Editing a nanobody against a DjlA N-terminal domain

The target is a co-chaperone DjlA N-terminal domain-containing protein from Neisseriaceae.

Target sequence: MRTYASDSPEAMARIVCMCIMADSDIDASEFAELQPALYEAIGLNQQEFMTVLAHYLEDIVSDTQGQRINLLQPERVNTLLQEVNGRSERVNTLATALRICKSDNALNNAELALFRHIMQHWQLDLTDLEIEVSLA

Starting nanobody, numbered sequentially rather than by an antibody scheme: QVQLVESGGGLVQPGGSLRLSCAASGFTISKYFMYWVRQAPGKGPEWLSHMFGDGSNIKYTDSVKGRFTISRDNAKNTLYLQMNSLKPDDTAVYYCVAFRLKGVITNYWGQGTQVTVSS

Backbone model:
């Protein structure tokens, strides 16, 4: 897994990609079709966002040697979370991920568990996000 | 059923050129990230280049930038790697790779095609 600079748009975008991929059927075309307004708050254009996704997929294969693994294990998630340390960056990252995930449908159980884990790790609550989240 | 089949490898002298092909079946390459990867003896895989299948988002690793060109032909559902100014260090098995994102990440690899650069 490559390293991004702390609080960089790339570090934030990779976490957004992880959240979107949580227990959902997606293909890369769904990322390419996202409206830029959904992720512009983290500071990337469409091509930069797609590059982060392309590199994330490459790094997953390299780290797992092509084997199927649970990418949402707390230790793997926490490794990505270590690169976002500013409170505003953390709020922007989670709010961006939530806006994108809710734009399709209600959050599934895997997405909800992931969001609760991130909020606990970053010491955020729902009032910090200024977004209503349906908890199962 | 997803299948990737590489071809176009062979023996070439330093400074020479080869064009690799990757014929895809079971999916439409225009909707996926497509990758070229090589593996030299005793080394781990080296990710050379990717393209989003609509022809956008093209990137190269530094070791091949300016010498290799990734492209596609959507009518043939085929990815290409044009390799110019080949060096002995380019000797490897070359693979194309695609990802399928259906609840989990599944990666698909071709069988590989051998490229040998030697005088």
């Amino acid at each position: 897994m490559r390293t991004y600079a702390s609080d960089s748009p790339e570090a934030m975008a990779r976490i957004v990609c992880m959240c979107i991929m949580a227990d959902s059927d997606i293909d890369a075309s769904e990322f390419a079709e996202l409206q830029p307004a959904l992720y512009e708050a983290i500071g990337l254009n469409q091509q930069e966002f797609m590059t982060v996704l392309a590199h994330y997929l490459e790094d997953i294969v390299s780290d797992t040697q092509g084997q199927r693994i649970n990418l949402l294990q707390p230790e793997r998630v926490n490794t990505l979370l270590q690169e976002v340390n500013g409170r505003s960056e953390r709020v922007n990252t989670l709010a961006t991920a939530l806006r994108i995930c809710k734009s399709d449908n209600a959050l599934n159980n895997a997405e909800l568990a992931l969001f609760r884990h991130i909020m606990q790790h970053w010491q955020l609550d729902l009032t910090d996000l200024e977004i209503e989240v349906s908890l199962a | 059923q997803v299948q990737l089949v590489e071809s176009g490898g062979g023996l070439v002298q330093p400074g020479g050129s080869l064009r690799l092909s990757c014929a895809a079946s079971g999916f439409t390459i225009s909707k996926y990230f497509m990758y070229w990867v090589r593996q030299a003896p005793g080394k781990g895989p080296e990710w050379l280049s990717h393209m989003f299948g609509d022809g956008s988002n093209i990137k190269y690793t530094d070791s091949v930038k300016g010498r290799f060109t990734i492209s596609r032909d959507n009518a043939k559902n085929t990815l290409y790697l044009q390799m110019n100014s080949l060096k002995p260090d380019d000797t490897a098995v070359y693979y194309c790779v695609a990802f399928r994102l259906k609840g989990v990440i599944t990666n698909y690899w071709g069988q590989g095609t051998q490229v040998t650069v030697s005088s």

Every structure and binding change here is computed, and none is observed in an experiment.

1. Is p.Val104Trp good or bad for binding? Very bad, by prediction, and the starting design remains the incumbent. Val104, in the nanobody's CDR3, rests against the target's loop residue Arg68. With tryptophan there, the mutant cannot be placed reliably on the target. The large indole may lack room, though there are no trustworthy new contacts to confirm this.

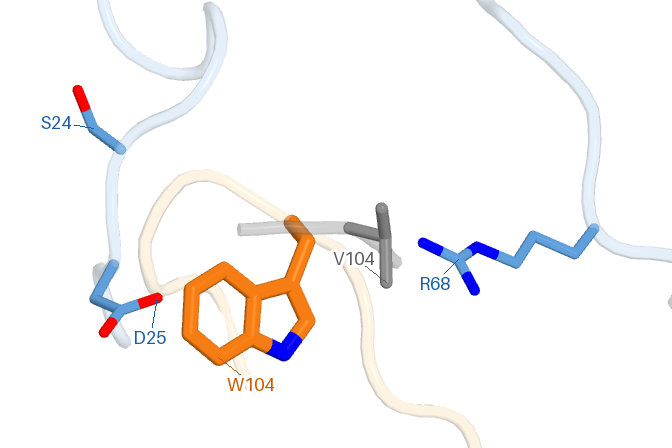
The p.Val104Trp mutant laid onto the earlier pose near target Ser24, Asp25 and Arg68, with the old side chain gray, the new one orange and target residues blue. Dashes in these pictures mark polar contacts in a single prediction; a bond that most other predictions lack is treated as absent in the text.

2. If p.Asn57Asp and p.Ile105Leu were the only differences from the incumbent, would binding remain the same? No, it is predicted to decrease, and the incumbent stays. In CDR2, Asn57 hydrogen-bonds to target Gln47 and Thr51 and touches Met50; aspartate keeps only the Met50 contact. In CDR3, leucine retains isoleucine's contacts with target Leu57, Ile60 and Leu71 but loses Met21. A charge beside the nonpolar Met50 may be costly, but this mutant cannot separate the edits.

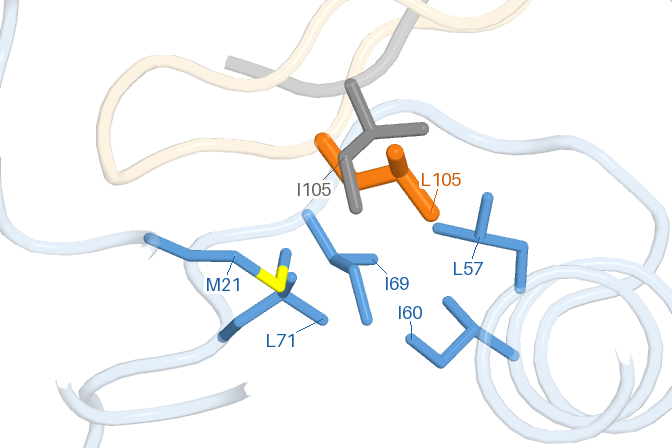
The p.Ile105Leu edit with target Met21, Leu57, Ile60, Ile69 and Leu71.

3. How do p.Lys59Ile and p.Phe99Tyr affect binding? Unfavourably: predicted binding suffers, and neither is kept. Isoleucine in CDR2 preserves lysine's contact with target Thr51 and adds Met50, while tyrosine in CDR3 meets target Leu57 and Val61 as phenylalanine does. Elsewhere, the nanobody's His50 gains a hydrogen bond to target Glu58 and its Trp47 loses one to Ser62. These mixed changes single out neither edit.

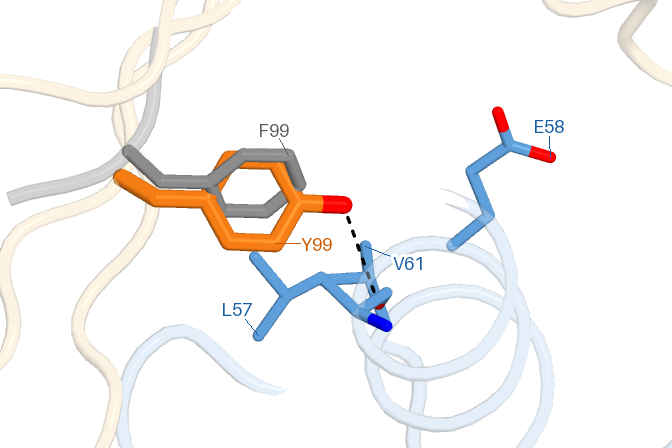
The p.Phe99Tyr edit with target Leu57, Glu58 and Val61.

4. Is p.Phe99Tyr by itself good or bad for binding? Very bad, the prediction says, so Phe99 stays. The ring still lies against target Leu57 and Val61, but the nanobody's Asn57 loses a backbone hydrogen bond to target Gln47, and its Asn107 loses the bond to Gly66. The added hydroxyl probably suits this hydrophobic helix face poorly, since it needs extra space and gives up water when buried.

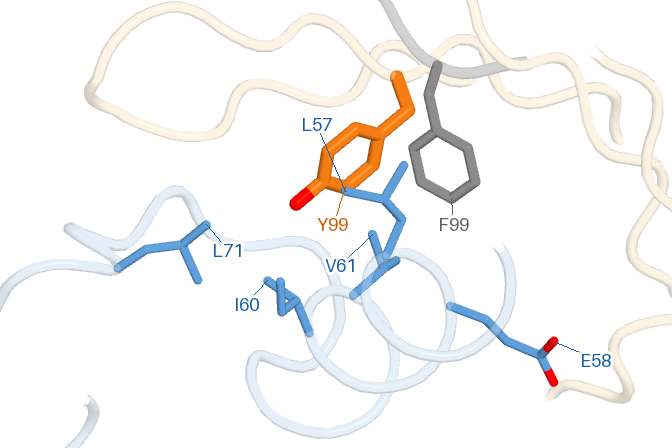
The p.Phe99Tyr edit among target Leu57, Glu58, Ile60, Val61 and Leu71.

5. With p.Ser56Asn and p.Asn57Met, would binding remain the same? No, it is expected to increase, and this mutant becomes the incumbent. Position 56 in CDR2 only grazes target Gln47, before and after. Methionine gives up Asn57's hydrogen bonds to Gln47 and Thr51 and lies along target Gln46 and Met50, so those bonds appear dispensable. Meanwhile the nanobody's Lys31 gains a backbone hydrogen bond with target Ala28. A flexible, nonpolar side chain plausibly suits Met50, although the credit belongs to the pair.

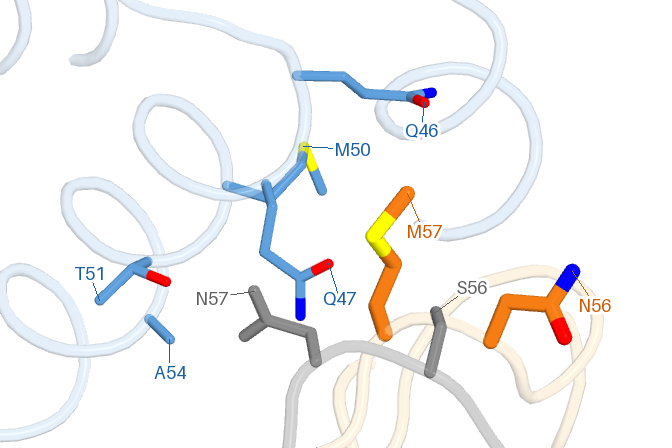
The p.Ser56Asn and p.Asn57Met edits with target Gln46, Gln47, Met50, Thr51 and Ala54.

6. What is the effect of p.Phe52Arg with p.Lys102Arg? Strongly unfavourable in the prediction, and both are discarded. In the incumbent, Phe52 of CDR2 touches target Ala54, and Lys102 of CDR3 touches Asp25. The mutant has no dependable binding position. Replacing an aromatic ring with a charge on a nonpolar surface is the more drastic change and the likelier cause, but it is not tested alone.

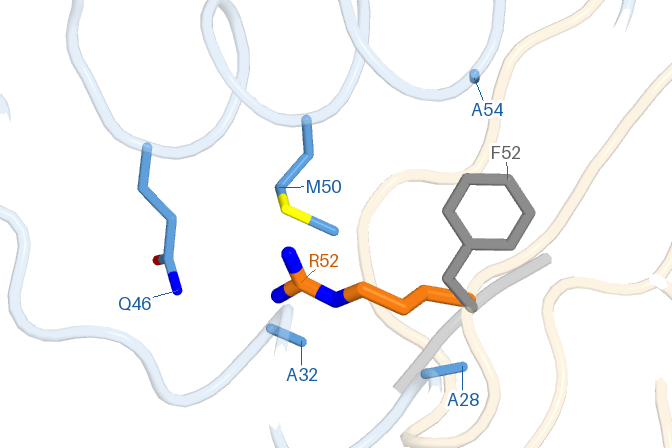
The p.Phe52Arg edit, laid onto the earlier pose, with target Ala28, Ala32, Gln46, Met50 and Ala54.

7. Is p.Asn107Ser good or bad for binding? Neither: predicted binding is about the same, and the incumbent stays. Asn107 in CDR3 touches target Val61 and Gln67 and hydrogen-bonds to the backbone of Gly66 and Gln67. The shorter serine keeps only the backbone-to-backbone bond with Gln67, while the nanobody's Val104 settles against target Arg68. The asparagine side chain's exposed bonds may be worth little, because water can replace them.

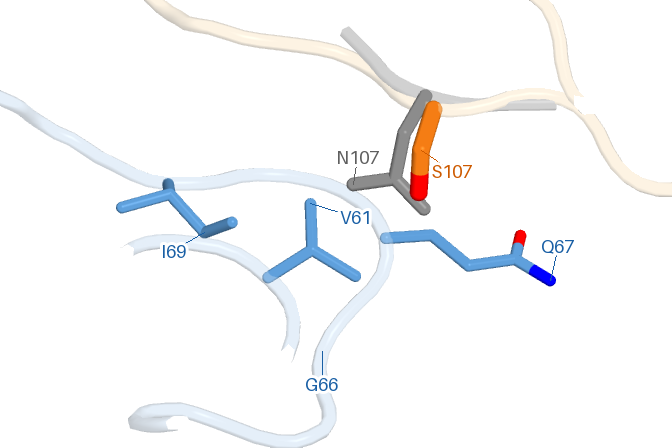
The p.Asn107Ser edit with target Val61, Gly66, Gln67 and Ile69.

8. Would binding remain the same with p.Val104Ile and p.Tyr108Arg, both in CDR3? No, it is computed to decrease, so neither is adopted. Isoleucine presses on target Arg68 and Ile69, which valine only brushes. Arginine forms no lasting contact, where tyrosine skims target Gln67. The nanobody's Ile105 also loses target Ile60, and its Asn107 loses a hydrogen bond to Gln67. Extra bulk at 104 may displace the loop, consistent with the tryptophan result, but Arg108 could also be responsible.

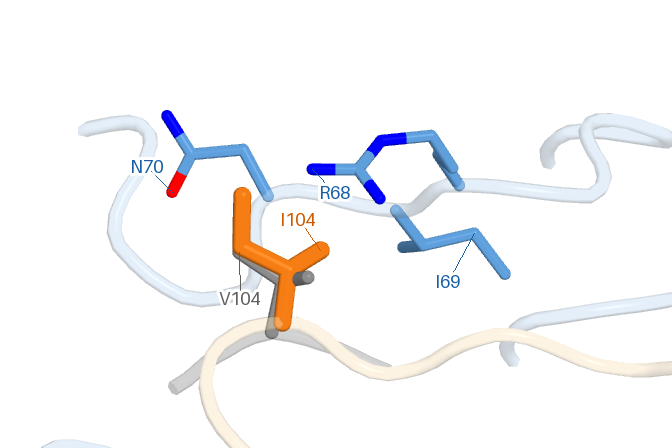
The p.Val104Ile edit with target Arg68, Ile69 and Asn70.

9. How does p.Phe99Tyr affect binding now that the incumbent carries Asn56 and Met57? Very unfavourably: modelled binding falls sharply, and Phe99 stays. Tyrosine keeps the contacts with target Leu57 and Val61 and even hydrogen-bonds to the backbone of Leu57. Yet the nanobody's Tyr35 loses its packing against target Ala54, Ile105 loses Ile60, and Asn107 loses a bond to Gln67. Accommodating the hydroxyl seems to cost more than its new bond returns.

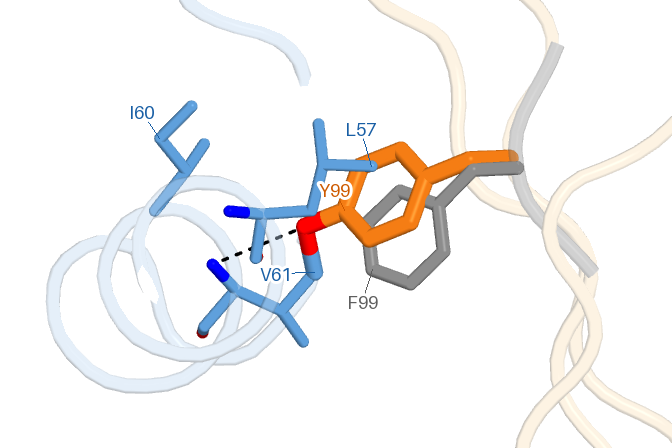
The p.Phe99Tyr edit with target Leu57, Ile60 and Val61.

10. Are p.Gly53Ser and p.Tyr108Glu good or bad for binding? Bad, as predicted, and both are dropped. Gly53 in CDR2 lies just within reach of target Ala28, Ser29 and Ala32; serine grazes only Ala32. Glutamate loses tyrosine's faint touch on target Gln67. The nanobody's Trp47 and Asn107 also lose hydrogen bonds to target Ser62 and Gln67, respectively. Glycine may allow a backbone shape that serine resists, or a charge at 108 may be unwelcome; the contacts do not decide.

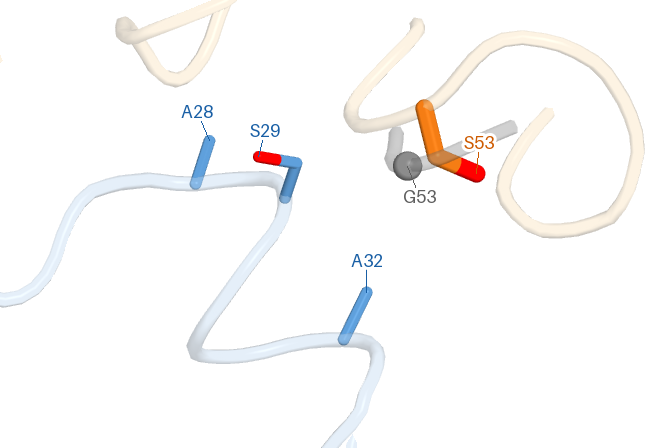
The p.Gly53Ser edit with target Ala28, Ser29 and Ala32.

11. If the incumbent gains p.Phe33Tyr and p.Thr106Trp, does binding remain the same? No, it is predicted to decrease greatly, and the incumbent stands. Phe33 in CDR1 nestles among target Ala28, Phe31, Leu53 and Leu57, while Thr106 in CDR3 meets Arg68. No convincing complex emerges for the mutant. A hydroxyl in that hydrophobic patch or a bulky indole beside the target loop could each explain this.

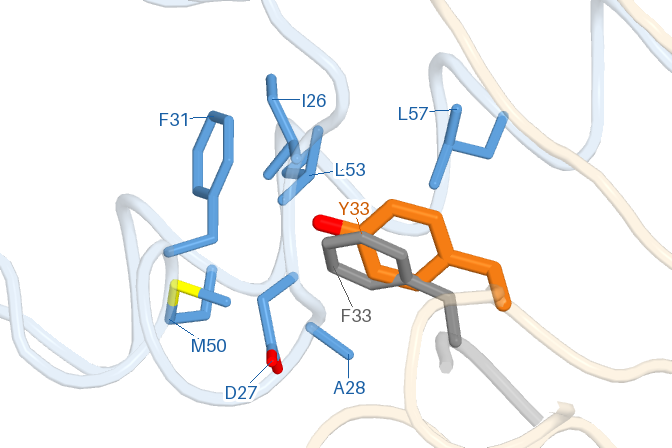
The p.Phe33Tyr edit with target Ala28, Phe31, Met50, Leu53 and Leu57.

12. What is the effect of p.Lys31Arg? Neutral: computed binding is essentially unaltered, and lysine is retained. Both residues at this CDR1 position touch target Asp27 and make a backbone-to-backbone hydrogen bond with Ala28. That bond needs no particular side chain, and both carry a positive charge beside the aspartate, which probably makes them interchangeable.

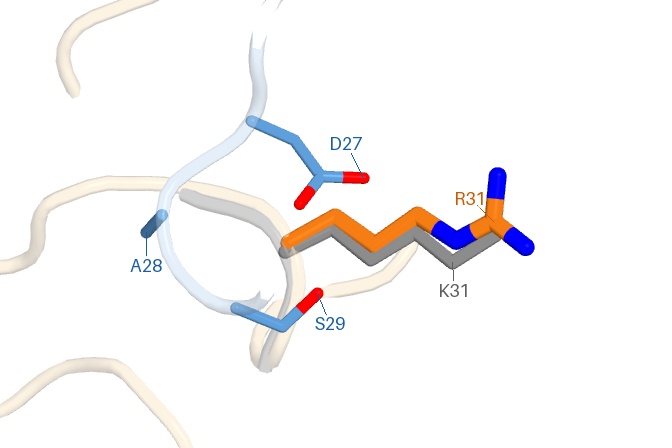
The p.Lys31Arg edit with target Asp27, Ala28 and Ser29.

13. Is p.Ile105Leu alone good or bad for binding? Good, by prediction, and the mutant becomes the incumbent. Leucine gives up target Met21 but keeps Leu57, Ile60, Leu71 and the backbone hydrogen bond with Ile69. The nanobody's neighbouring Thr106 gains contact with target Gln67. Leucine branches farther from the backbone than isoleucine and may fit this hydrophobic site more comfortably. This points to Asp57 as the trouble in the second mutant, although the background differs.

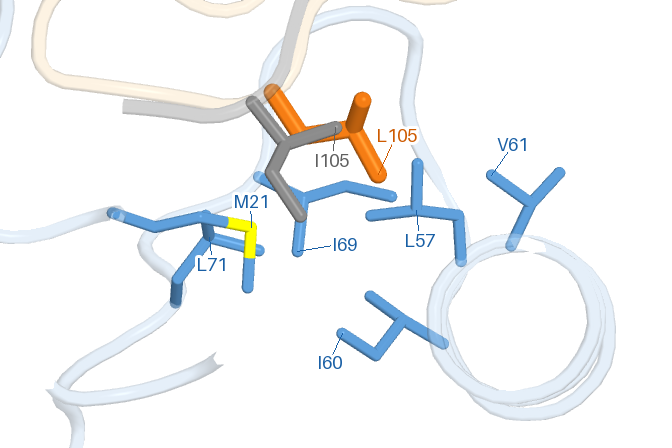
The p.Ile105Leu edit among target Met21, Leu57, Ile60, Val61, Ile69 and Leu71.

14. Would binding remain the same with p.Phe99Ile and p.Val104Gly? No, it is expected to increase, and both edits enter the incumbent. Isoleucine covers target Leu57 and Val61 as phenylalanine does. Glycine gives up valine's packing against target Arg68 and Ile69, merely skirting Ser24 and Arg68. The nanobody's Leu101 gains target Phe31 and Leu57, while Leu105 loses Leu57 and its backbone bond with Ile69. Smaller residues may let CDR3 settle better, which fits the losses with larger ones at both positions, but neither edit is isolated.

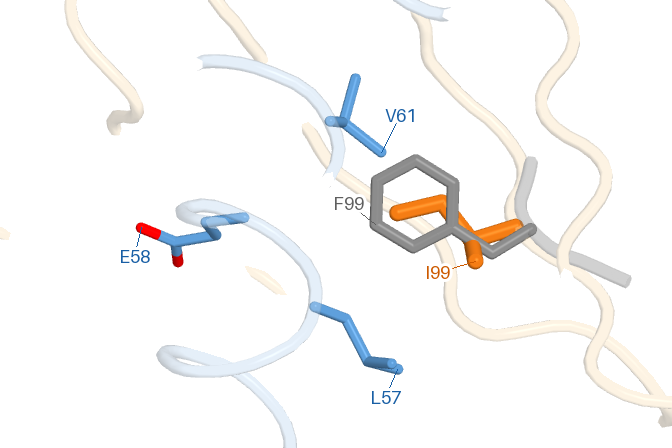
The p.Phe99Ile edit with target Leu57, Glu58 and Val61.

15. How do p.Phe33Met and p.Leu101Arg affect binding? Very unfavourably in the prediction, and both are rejected. Methionine keeps target Leu53 and adds Ala54 but loses Ala28, Phe31 and Leu57. Arginine touches target Met21 and hydrogen-bonds to its backbone, yet abandons leucine's contacts with Phe31 and Leu57. The nanobody's Arg100 gains a salt bridge to target Asp27, while Lys31 loses its bond with Ala28. The new polar contacts apparently cannot repay the hydrophobic packing that the pair removes.

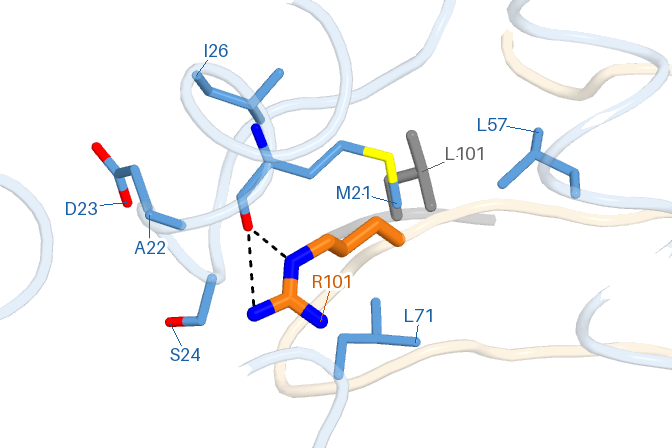
The p.Leu101Arg edit with target Met21, Ser24, Ile26, Leu57 and Leu71.

16. Are p.Asn56Ser and p.Ile58Thr, both in CDR2, good or bad for binding? Bad, as modelled, so the incumbent stays. Asn56 now hydrogen-bonds through its backbone to target Gln47, whereas serine holds no steady contact. Position 58 only brushes Gln47 either way. The nanobody's Phe52 also loses target Ala28 and Ala32, and Leu105 loses Leu71. These peripheral residues may help shape CDR2, though their separate effects are unknown.

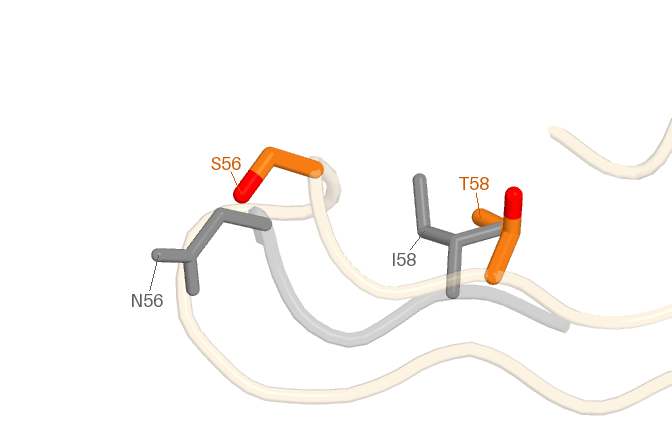
The p.Asn56Ser and p.Ile58Thr edits, with no target residue close enough to be drawn.

17. With p.Gly53Ser and p.Asn107Gln, would binding remain the same? No, it is predicted to fall steeply, and neither is kept. Serine again grazes only target Ala32. Glutamine retains target Val61 but loses asparagine's contact and hydrogen bond with Gly66. The nanobody's Phe52 slips from target Ala28, Ala32 and Met50 towards Ala54. Since Ser107 loses the Gly66 bond harmlessly in an earlier mutant, a disturbed CDR2 or glutamine's extra length is the more plausible cause.

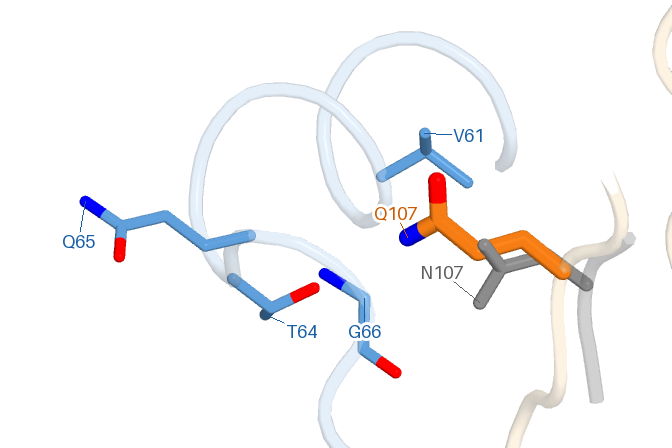
The p.Asn107Gln edit with target Val61, Thr64, Gln65 and Gly66.

The best design is the fourteenth mutant, which carries p.Ser56Asn, p.Asn57Met, p.Phe99Ile, p.Val104Gly and p.Ile105Leu. It is predicted to bind far better than the starting nanobody, with a confidently modelled interface.

Final sequence: QVQLVESGGGLVQPGGSLRLSCAASGFTISKYFMYWVRQAPGKGPEWLSHMFGDGNMIKYTDSVKGRFTISRDNAKNTLYLQMNSLKPDDTAVYYCVAIRLKGGLTNYWGQGTQVTVSS

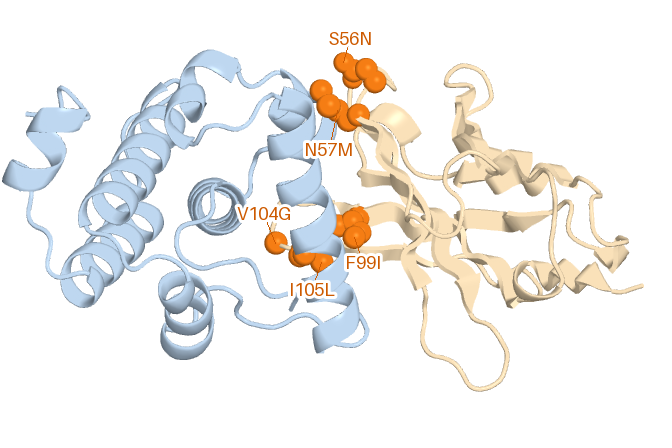
The final complex, with the target pale blue, the nanobody pale orange and side chains that differ from the start as orange spheres.

What, then, does this target want? The predictions favour well-fitted hydrophobic side chains across its helices. The nanobody's Phe33 and Leu101 share target Phe31 and Leu57, and its Phe52 covers Ala28, Ala32 and Met50. Nonpolar Met57 lies along target Gln46 and Met50, Ile99 meets Leu57 and Val61, and Leu105 meets Ile60 and Leu71. Of the retained edits, only Leu105 shows its predicted benefit alone.

Around this core, the favoured design hydrogen-bonds through its backbone, from Lys31 to target Ala28, Asn56 to Gln47, and Gly103 to Ser24 and Arg68. Its Tyr35 and framework Trp47 both add packing, and bond to target Ala54 and Ser62, respectively. Position 31 accepts lysine or arginine, and position 107 accepts asparagine or serine.

The predictions argue most clearly against tyrosine at nanobody position 99 and tryptophan at 104, where a small residue seems preferable. On weaker evidence from paired edits, they also favour keeping Phe33 and Gly53, avoiding bulk at 106, and keeping charges out of 52, 57, 101 and 108. A new hydrogen bond or salt bridge is not expected to help here if it comes at the expense of hydrophobic fit.